# Nanobody against the VRR-NUC domain-containing protein: mutation notes

Target, VRR-NUC domain-containing protein from Actinomycetes: MSAWVRRNTAVESDVEKHLLAACRQAGFLCLKFTSPARSGVPDRALITKAATVFVELKRPGQTPRRQQEEMQKKMRRAGAVVANASTVAEVEALVDELVSFNENCPTLHETGLGS

Starting binder, a nanobody (VHH): EVQLVESGGGLVQAGDSLRLSCTASGRTGSIFATAWFRQAPGKEREFVSVIRRLDGFTDYADSVRGRFSISADSAKNTVYLQMNSLKPEDTAVYYCAVTQSGNTVGIYYSSEYDHWGQGTQVTVSS

Predicted complex (target, then binder):
Amino acid sequence: MSAWVRRNTAVESDVEKHLLAACRQAGFLCLKFTSPARSGVPDRALITKAATVFVELKRPGQTPRRQQEEMQKKMRRAGAVVANASTVAEVEALVDELVSFNENCPTLHETGLGS
Amino acid sequence: EVQLVESGGGLVQAGDSLRLSCTASGRTGSIFATAWFRQAPGKEREFVSVIRRLDGFTDYADSVRGRFSISADSAKNTVYLQMNSLKPEDTAVYYCAVTQSGNTVGIYYSSEYDHWGQGTQVTVSS
């Protein structure tokens, strides 16, 4: 494998690969999120018991920063949780926070649905 | 299991600035949102500002928008409320509160918040 391919793949695939692996380990569903008619939507939707979180995996790509920011603002105002991550460390921090949040969230168990 | 301590209140003159701090301890990983509420004498507690932990979303009551700014320092488990251009009508006890619920519309309502600080007095004289 050439150093050029590994270097480019490692930067992009390391962050996304790590997100997928961390979600798998945590039992979270990590789905690709697309909107054919809308630009600037986040790359992934993380489905957990306690929350659904959309995640933008930032890169030095061609997508305009302002367009992404405007879409994220619209989504947050509509009630979505939208996070950004551009490093493996940021992905780990996000997933760790979601694990903690899920472990401590009052759930439907307390309404009798889980009994 | 989550404890909150506010600080930074005091007596200031109209037009001055103050920064309030809310430091969380205990099981802070369960925090979904941290908000500031305030209660003036003889009035009901009202929403001031909120920050969501997972994505940093912030919002403000209309009465403080443009004057107040909420921020967080995750390393210190501390949320700040920067209060600029203070007015006598901002005089109140300011409370920080956290919710562990993922209810994204509920973050504006005091009934959604499970843990509250002791309050810090802000007094703005003319």
């Amino acid at each position: 494998m050439s150093a050029w391919v590994r270097r480019n793949t490692a930067v992009e695939s390391d962050v996304e690969k790590h997100l997928l692996a961390a979600c798998r380990q945590a039992g979270f569903l990590c789905l690709k999120f697309t909107s054919p008619a809308r630009s600037g939507v986040p790359d992934r939707a993380l489905i957990t018991k306690a929350a659904t979180v959309f995640v933008e995996l930032k890169r030095p790509g061609q997508t305009p920063r302002r367009q992404q920011e405007e879409m994220q603002k619209k989504m947050r105002r509509a009630g979505a949780v939208v996070a950004n991550a551009s490093t493996v460390a940021e992905v780990e921090a996000l997933v760790d926070e979601l694990v903690s949040f899920n472990e401590n969230c009052p759930t439907l168990h307390e309404t009798g649905l889980g009994s | 299991e989550v404890q909150l301590v506010e600080s930074g209140g005091g007596l200031v003159q109209a037009g001055d600035s103050l920064r309030l701090s809310c430091t969380a301890s205990g099981r802070t990983g369960s925090i979904f949102a941290t908000a500031w509420f305030r209660q003036a004498p003889g009035k009901e507690r009202e929403f001031v500002s909120v920050i969501r932990r997972l994505d940093g979303f912030t919002d403000y009551a209309d009465s403080v928008r443009g004057r107040f700014s909420i921020s967080a320092d995750s390393a210190k488990n501390t949320v700040y409320l920067q209060m600029n251009s203070l007015k006598p009508e901002d005089t109140a006890v300011y409370y920080c509160a956290v919710t562990q619920s993922g209810n994204t519309v509920g973050i504006y309502y005091s009934s959604e918040y499970d843990h509250w600080g002791q309050g810090t007095q802000v007094t703005v004289s003319s």

Everything below, the structures as well as the effects on binding, was calculated; nothing was measured at the bench. Numbering runs sequentially along each chain and does not follow an antibody scheme.

## The site

In the starting model, the nanobody sat on a target surface with a greasy centre and charged edges. Target Val81, Leu98 and Phe101 formed the greasy part. Target Arg76 and Arg77 supplied positive charge, and target Glu97 supplied negative charge.

CDR2 of the binder did most of the work. Leu54 covered Leu98 and Phe101, Arg53 formed a salt bridge with Glu97, and Asp55 formed one with Arg76. From CDR1, Phe32 rested on Val81 and Phe101, and Ser30 on Asn104. In CDR3, Thr104 met Gly79.

Each mutant was built on the best design so far, called the reference. At the outset this was the starting binder.

## Thr104Val

Thr104 in CDR3 packed against target Gly79 and hydrogen-bonded to its backbone. The mutation exchanged its hydroxyl for a methyl group.

Variant Thr104Val: predicted affinity loss, of plain size. The model did not place Val104 with confidence, so no new contacts could be read. Valine's side chain cannot hydrogen-bond, which may be why it fell short. The reference was unchanged.

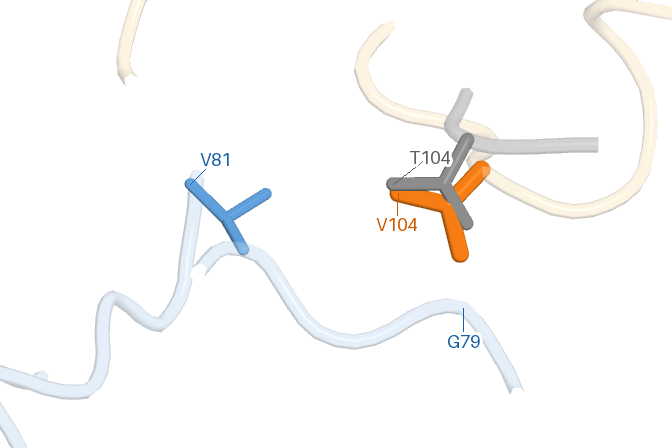
Close-up of Thr104Val, with the old side chain in gray, the new one in orange and target residues Gly79 and Val81 in blue. Each close-up shows one of several predicted models, with close polar atoms joined by dashes; the text counts only contacts that most of the models share.

## Arg52Ser + Thr104Phe

Arg52 in CDR2 hydrogen-bonded to the backbone of target Ala80 and packed on Val81, although it also lay close to the like-charged Arg76. Thr104 again started from its contacts with Gly79. This mutant shortened the first side chain and enlarged the second.

Affinity annotation (Arg52Ser + Thr104Phe): a predicted decline from the reference, again plain. Neither new side chain had a trustworthy placement. Serine is probably too short to replace arginine's contacts, but the two mutations were not separated. The reference stayed in place.

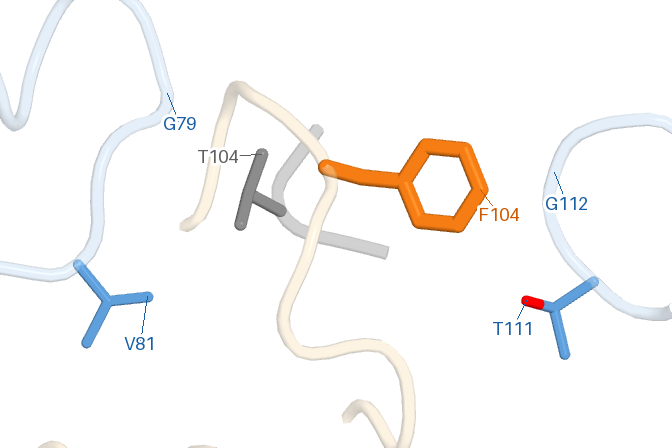
Close-up of Thr104Phe, with target residues Gly79, Val81, Thr111 and Gly112.

## Arg52Tyr

Here Arg52 was changed alone, giving up its contacts with target Ala80 and Val81 along with its positive charge near Arg76.

What happened to binding with Arg52Tyr was that it was predicted to go down, plainly. The position of Tyr52 was too uncertain to interpret. Removing a like charge from beside Arg76 might have been expected to help, so arginine's other contacts presumably mattered more. The reference did not change.

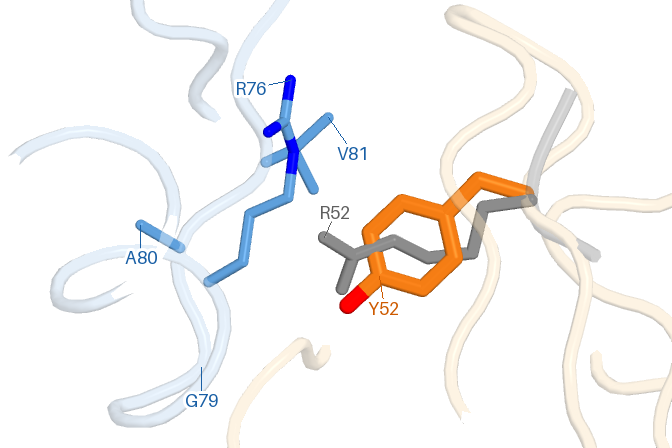
Close-up of Arg52Tyr, with target residues Arg76, Gly79, Ala80 and Val81.

## Gly29Asn + Arg53His

Gly29 in CDR1 made only slight contact with target Ser100 and Phe101. Arg53 in CDR2 held the salt bridge with target Glu97. The mutant gave position 29 a polar side chain and position 53 an imidazole.

As far as binding the target went, Gly29Asn + Arg53His was predicted to be detrimental, to a plain degree. Neither residue was modelled reliably. Histidine is mostly uncharged near neutral pH, so a weaker pairing with Glu97 is a reasonable guess, though Asn29 may have contributed. The reference was kept.

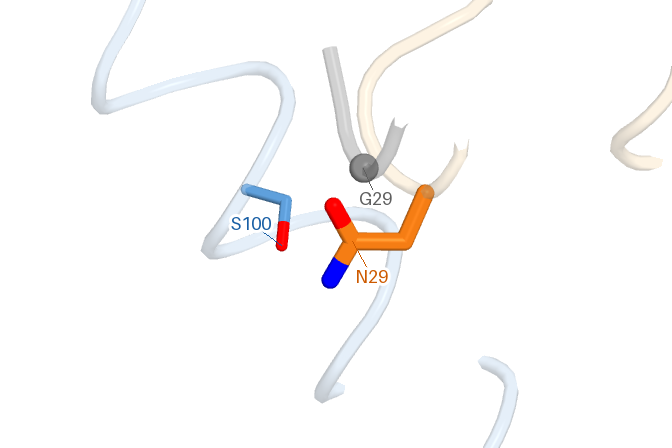
Close-up of Gly29Asn, with target residue Ser100.

## Leu54Phe

Leu54, near the tip of CDR2, packed on target Leu98 and Phe101. The mutation kept the side chain greasy but made it larger and aromatic.

Tagged Leu54Phe, the binder was now predicted to bind the target more readily, a plain gain. Phe54 kept both contacts and added packing against Glu97. The larger aromatic ring probably covered more of the greasy surface. This mutant became the new reference.

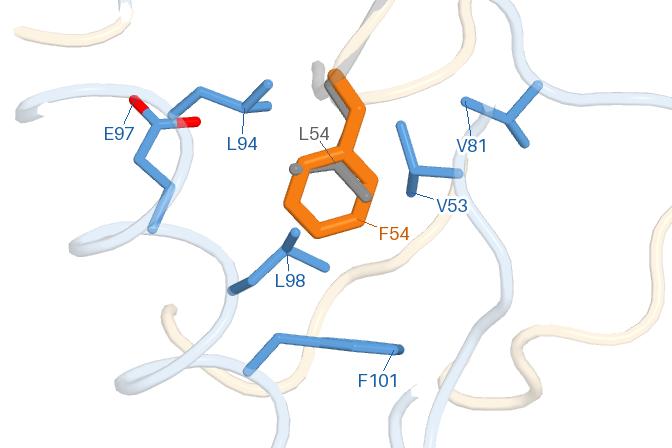
Close-up of Leu54Phe, with target residues Val53, Val81, Leu94, Glu97, Leu98 and Phe101.

## Arg52Gln + Arg53His

With Phe54 in place, Arg52 still hydrogen-bonded to the backbone of target Ala80 and packed on Val81, while Arg53 still paired with Glu97. Both neighbouring arginines were replaced at once.

The Arg52Gln + Arg53His variant's grip on the target was predicted to be far looser than before. No dependable contacts could be assigned to either new residue. The mutant lost the full positive charge facing Glu97, a likely part of the problem, but the share of each mutation is unknown. The reference remained as it was.

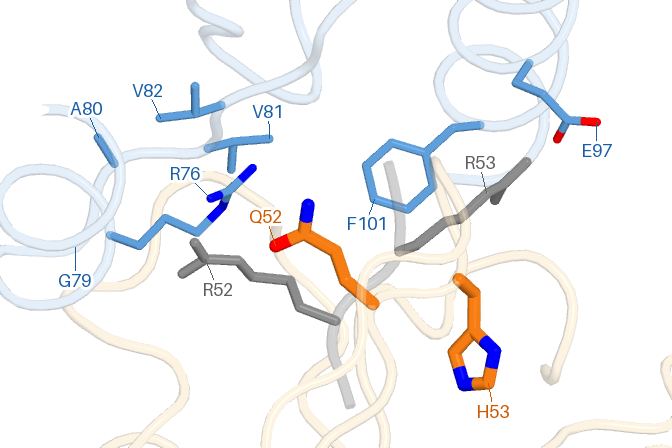
Close-up of Arg52Gln and Arg53His, with target residues Arg76, Gly79, Ala80, Val81, Val82, Glu97 and Phe101.

## Phe32Ile + Phe57Tyr

Phe32 in CDR1 packed on target Val81 and Phe101, and Phe57 in CDR2 lay against Arg76. The first lost its aromatic ring; the second gained a hydroxyl.

Variant Phe32Ile + Phe57Tyr: predicted affinity loss, and a large one. The model gave no clear view of either side chain. Isoleucine lacks the flat ring that phenylalanine offered to Phe101, which may have hurt, but the pair cannot be untangled. The reference carried on.

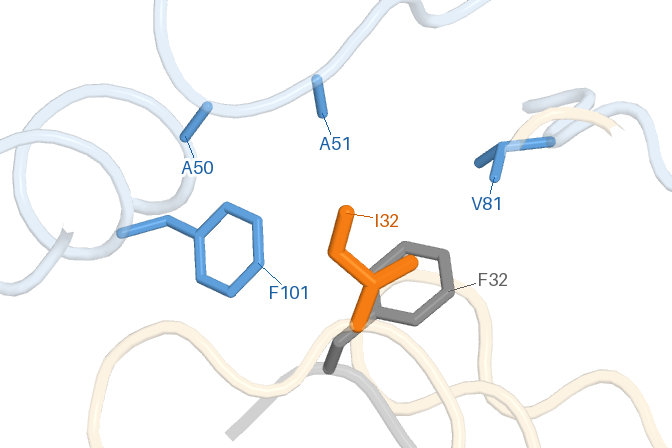
Close-up of Phe32Ile, with target residues Ala50, Ala51, Val81 and Phe101.

## Phe32Tyr

This mutant returned to Phe32 alone, keeping the ring that packed on target Val81 and Phe101 and adding a hydroxyl.

Affinity annotation (Phe32Tyr): a predicted decline from the reference, plain in size. Tyr32 still packed on both Val81 and Phe101, so the contacts do not explain the result. One possibility is that the polar hydroxyl was unwelcome beside greasy residues. The reference kept Phe32.

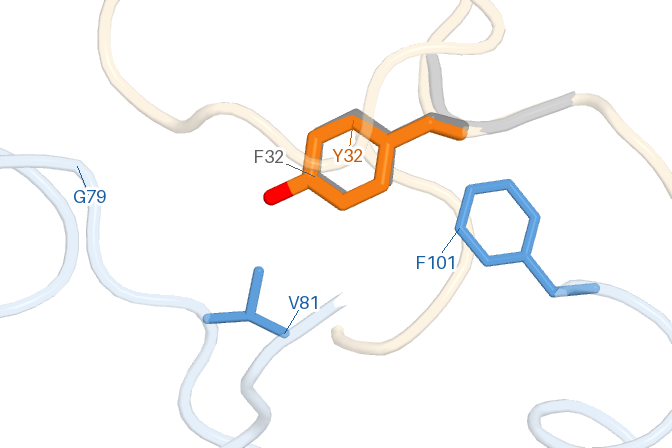
Close-up of Phe32Tyr, with target residues Gly79, Val81 and Phe101.

## Gly29Ser + Phe54Leu

Gly29 had slight contact with target Ser100, Phe101 and Asn104. Phe54 packed on Glu97, Leu98 and Phe101. The mutant added a small polar side chain at 29 and restored the original leucine at 54.

What happened to binding with Gly29Ser + Phe54Leu was that it was predicted to go down sharply. Neither residue settled into a position worth interpreting. Losing the aromatic ring at 54 fits the decline, although Ser29 could also have played a part. The reference stood.

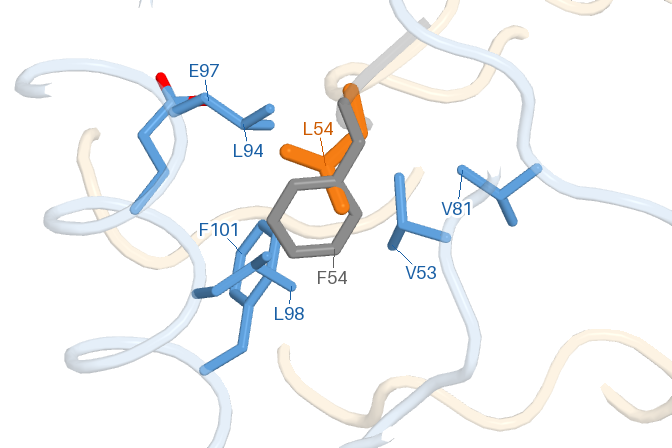
Close-up of Phe54Leu in the mutant that also carried Gly29Ser, with target residues Val53, Val81, Leu94, Glu97, Leu98 and Phe101.

## Ser30Asp + Gly102Pro

Ser30 in CDR1 packed on target Asn104, and Gly102 in CDR3 lightly touched Ala50 and Phe101. One mutation introduced a negative charge, the other a rigid proline.

As far as binding the target went, Ser30Asp + Gly102Pro was predicted to be strongly detrimental. The modelled placements of both were unreliable. Proline restricts a backbone that glycine leaves flexible, so a disturbed CDR3 is plausible, but the new charge at 30 is an equally open explanation. The reference was retained.

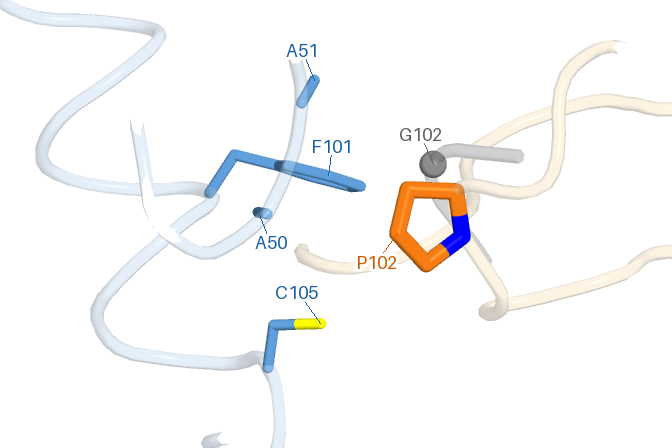
Close-up of Gly102Pro, with target residues Ala50, Ala51, Phe101 and Cys105.

## Arg53Lys

Arg53 held its salt bridge with target Glu97. Lysine kept the positive charge but changed the group that carried it.

Tagged Arg53Lys, the binder was now predicted to bind the target less readily, by a plain margin. Lys53 only grazed Glu97, and the salt bridge was gone. Positive charge alone therefore seemed insufficient; arginine's broader charged group probably suited this spot better. The reference kept Arg53.

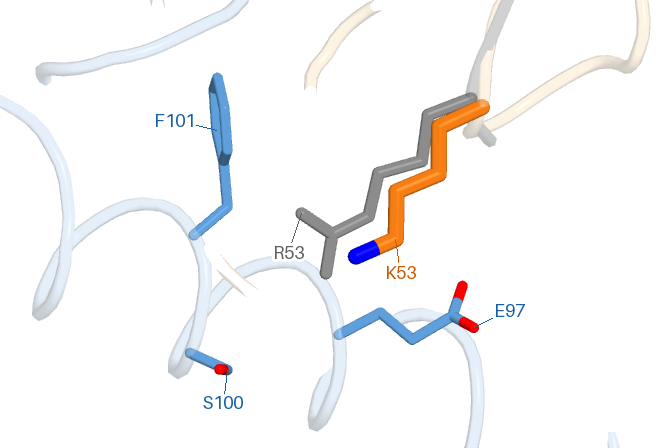
Close-up of Arg53Lys, with target residues Glu97, Ser100 and Phe101.

## Gly29Leu

Gly29 still made only slight contact with target Ser100, Phe101 and Asn104. The mutation gave it a sizeable greasy side chain.

The Gly29Leu variant's grip on the target was predicted to be tighter than before, a plain improvement. Leu29 packed on Asn104, and binder Arg53 gained packing on Glu97 and Phe101. The added bulk probably filled space that glycine had left empty. This mutant became the new reference, carrying Leu29 and Phe54.

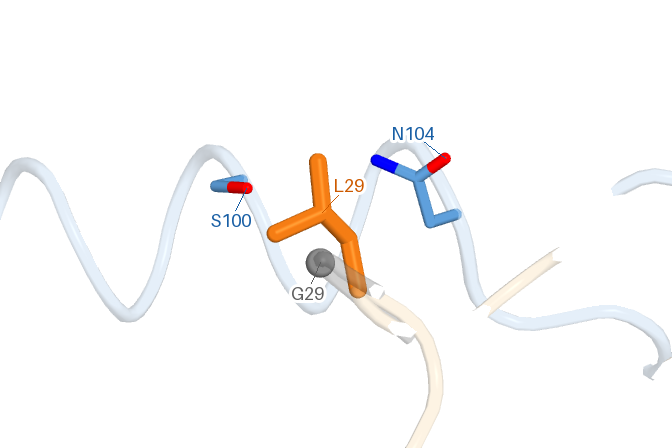
Close-up of Gly29Leu, with target residues Ser100 and Asn104.

## Asp55Ile

Asp55 in CDR2 formed a salt bridge with target Arg76, packed on Val81 and Val82, and hydrogen-bonded to the backbone of Val82. The mutation replaced the acid with a greasy side chain.

Variant Asp55Ile: predicted affinity loss, large in size. Ile55 had no confident placement. Isoleucine can neither pair with Arg76 nor form a side-chain hydrogen bond, which probably outweighed any greasy contact with the valines. The reference was untouched.

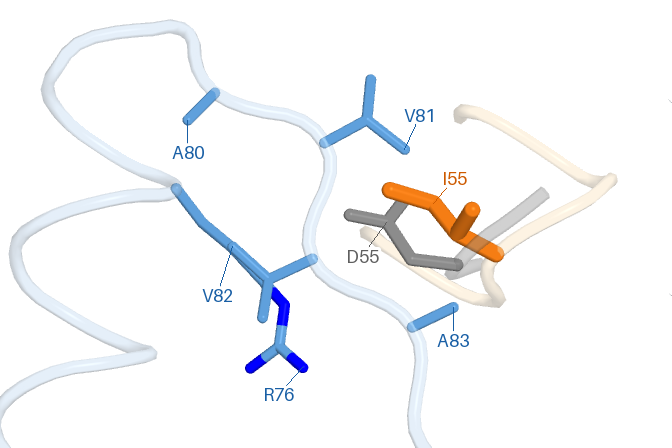
Close-up of Asp55Ile, with the variant laid onto the earlier design's pose beside target residues Arg76, Ala80, Val81, Val82 and Ala83.

## Arg53Asn + Phe54Ser

Arg53 now paired with target Glu97 and packed on it and on Phe101. Phe54 packed on Val53, Val81, Glu97, Leu98 and Phe101. Both were replaced by smaller, polar, uncharged residues.

Affinity annotation (Arg53Asn + Phe54Ser): a large predicted decline from the reference. The model left both side chains unresolved. The mutant removed a charge and a greasy ring together, and either loss could have been costly. The reference was not replaced.

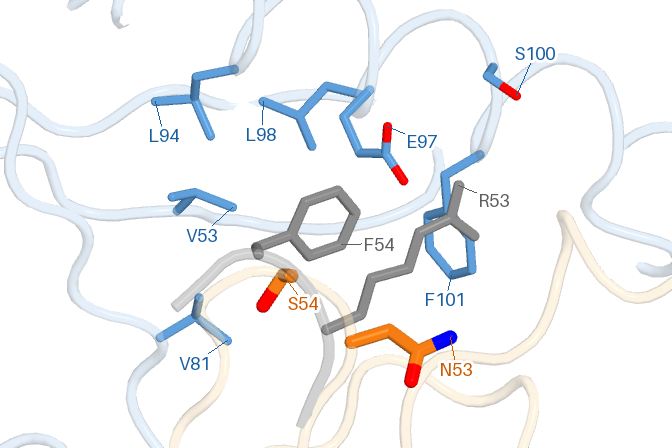
Close-up of Arg53Asn and Phe54Ser, with the variant laid onto the earlier design's pose beside target residues Val53, Val81, Leu94, Glu97, Leu98, Ser100 and Phe101.

## Asp59Glu + Asn103Tyr

Asp59 in CDR2 formed a salt bridge with target Arg77, while Asn103 in CDR3 had no lasting contact with the target. The first mutation lengthened an acid; the second introduced a large aromatic residue with a hydroxyl.

As far as binding the target went, Asp59Glu + Asn103Tyr was predicted to be beneficial, to a plain degree. Glu59 kept the salt bridge. Tyr103 packed on Ala50, Ala51 and Thr52, and hydrogen-bonded to Thr52 and to the backbone of Thr48 and Ala51. Arg53 lost its packing on Glu97 but not its salt bridge. Tyrosine's size and polarity may have suited this strand edge, though neither mutation was tested alone. The double mutant became the new reference.

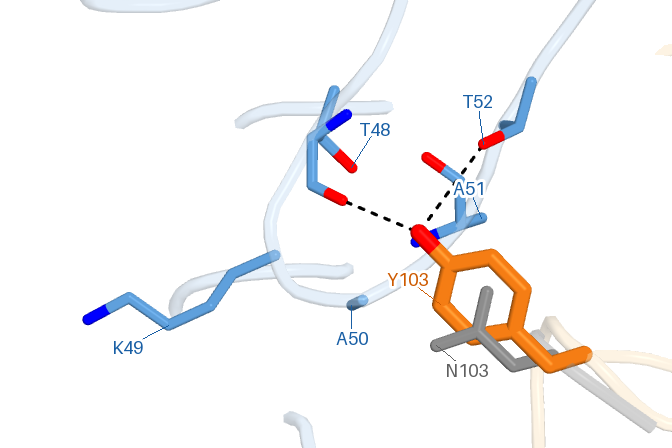
Close-up of Asn103Tyr, with target residues Thr48, Lys49, Ala50, Ala51 and Thr52.

## Phe54Leu

Phe54 packed on target Val53, Val81, Glu97, Leu98 and Phe101. This time leucine was restored there with no other mutation.

What happened to binding with Phe54Leu was that it was predicted to go down, by a large margin. Leu54 kept every contact except Val53. Elsewhere, Arg53 lost its packing on Phe101, and Tyr103 lost its packing on Ala50 and its hydrogen bond to the backbone of Thr48. Leucine's smaller, non-aromatic side chain probably supported the surface less well. The reference kept Phe54.

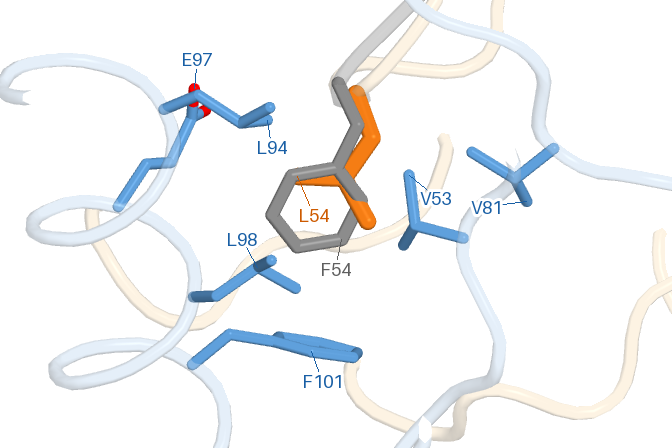
Close-up of Phe54Leu as a single mutation, with target residues Val53, Val81, Leu94, Glu97, Leu98 and Phe101.

## Thr104Val + Gly106Asn

By this stage neither Thr104 nor Gly106, both in CDR3, had a steady contact with the target. The mutant removed a hydroxyl at 104 and added a polar side chain at 106.

Tagged Thr104Val + Gly106Asn, the binder was now predicted to bind the target much less readily. Neither new residue was placed with confidence, and the earlier contacts offer no explanation. Replacing flexible glycine may have altered the loop, but that remains a guess. The reference was again kept.

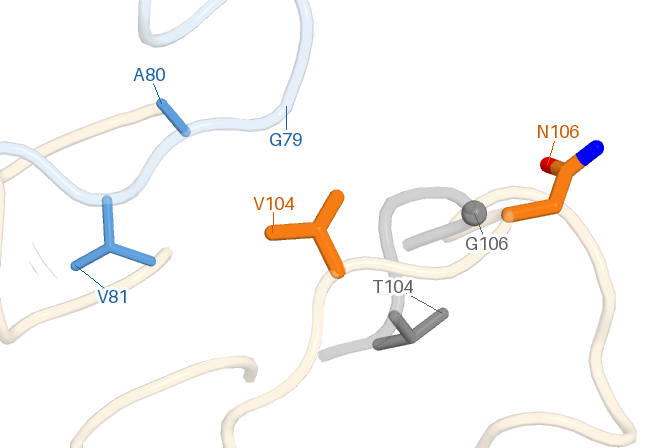
Close-up of Thr104Val and Gly106Asn, with target residues Gly79, Ala80 and Val81.

## Resulting design

The last reference was the best design overall. It carried Gly29Leu, Leu54Phe, Asp59Glu and Asn103Tyr, and was predicted to bind far better than the starting binder. Confidence in its modelled interface was moderate.

Final binder: EVQLVESGGGLVQAGDSLRLSCTASGRTLSIFATAWFRQAPGKEREFVSVIRRFDGFTEYADSVRGRFSISADSAKNTVYLQMNSLKPEDTAVYYCAVTQSGYTVGIYYSSEYDHWGQGTQVTVSS

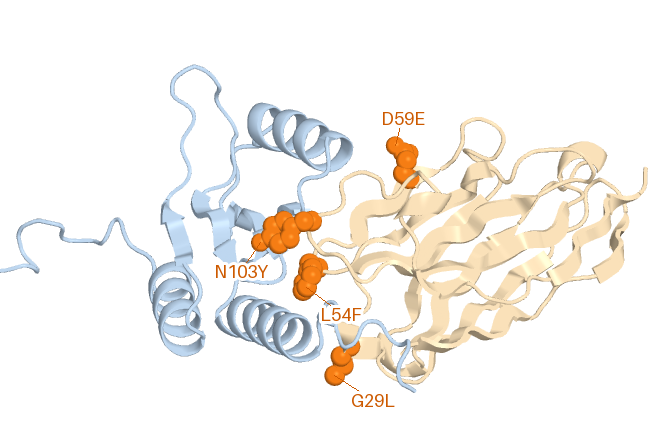
The whole final complex, with the target in pale blue, the binder in pale orange and the side chains that differ from the start shown as orange spheres.

## What this target wants from a binder

The predictions favored a greasy, aromatic centre framed by matched charges. Position 54 gave the clearest lesson: phenylalanine improved on leucine, and restoring leucine alone was costly. Position 32 favored phenylalanine over tyrosine, even though the contacts looked the same. At position 29, leucine's bulk beside target Asn104 was preferred to glycine.

Charge needed the right shape as well as the right sign. Arg53 suited target Glu97 better than lysine did, and Asp55 suited Arg76 far better than isoleucine. Arg52 was best left alone despite lying near Arg76, since tyrosine was worse there. At position 59, both aspartate and glutamate paired with Arg77, but whether the longer acid helped is unresolved.

In CDR3, a tyrosine at 103 looked promising for reaching target residues 48 to 52, with the reservation that it arrived together with Asp59Glu. Thr104 was better kept than changed to valine. Replacing Gly102 or Gly106 deserves caution, though both were only tested alongside other mutations. Above all, the predictions advised against trimming the aromatic residue at 54 or removing the charges at 53 and 55.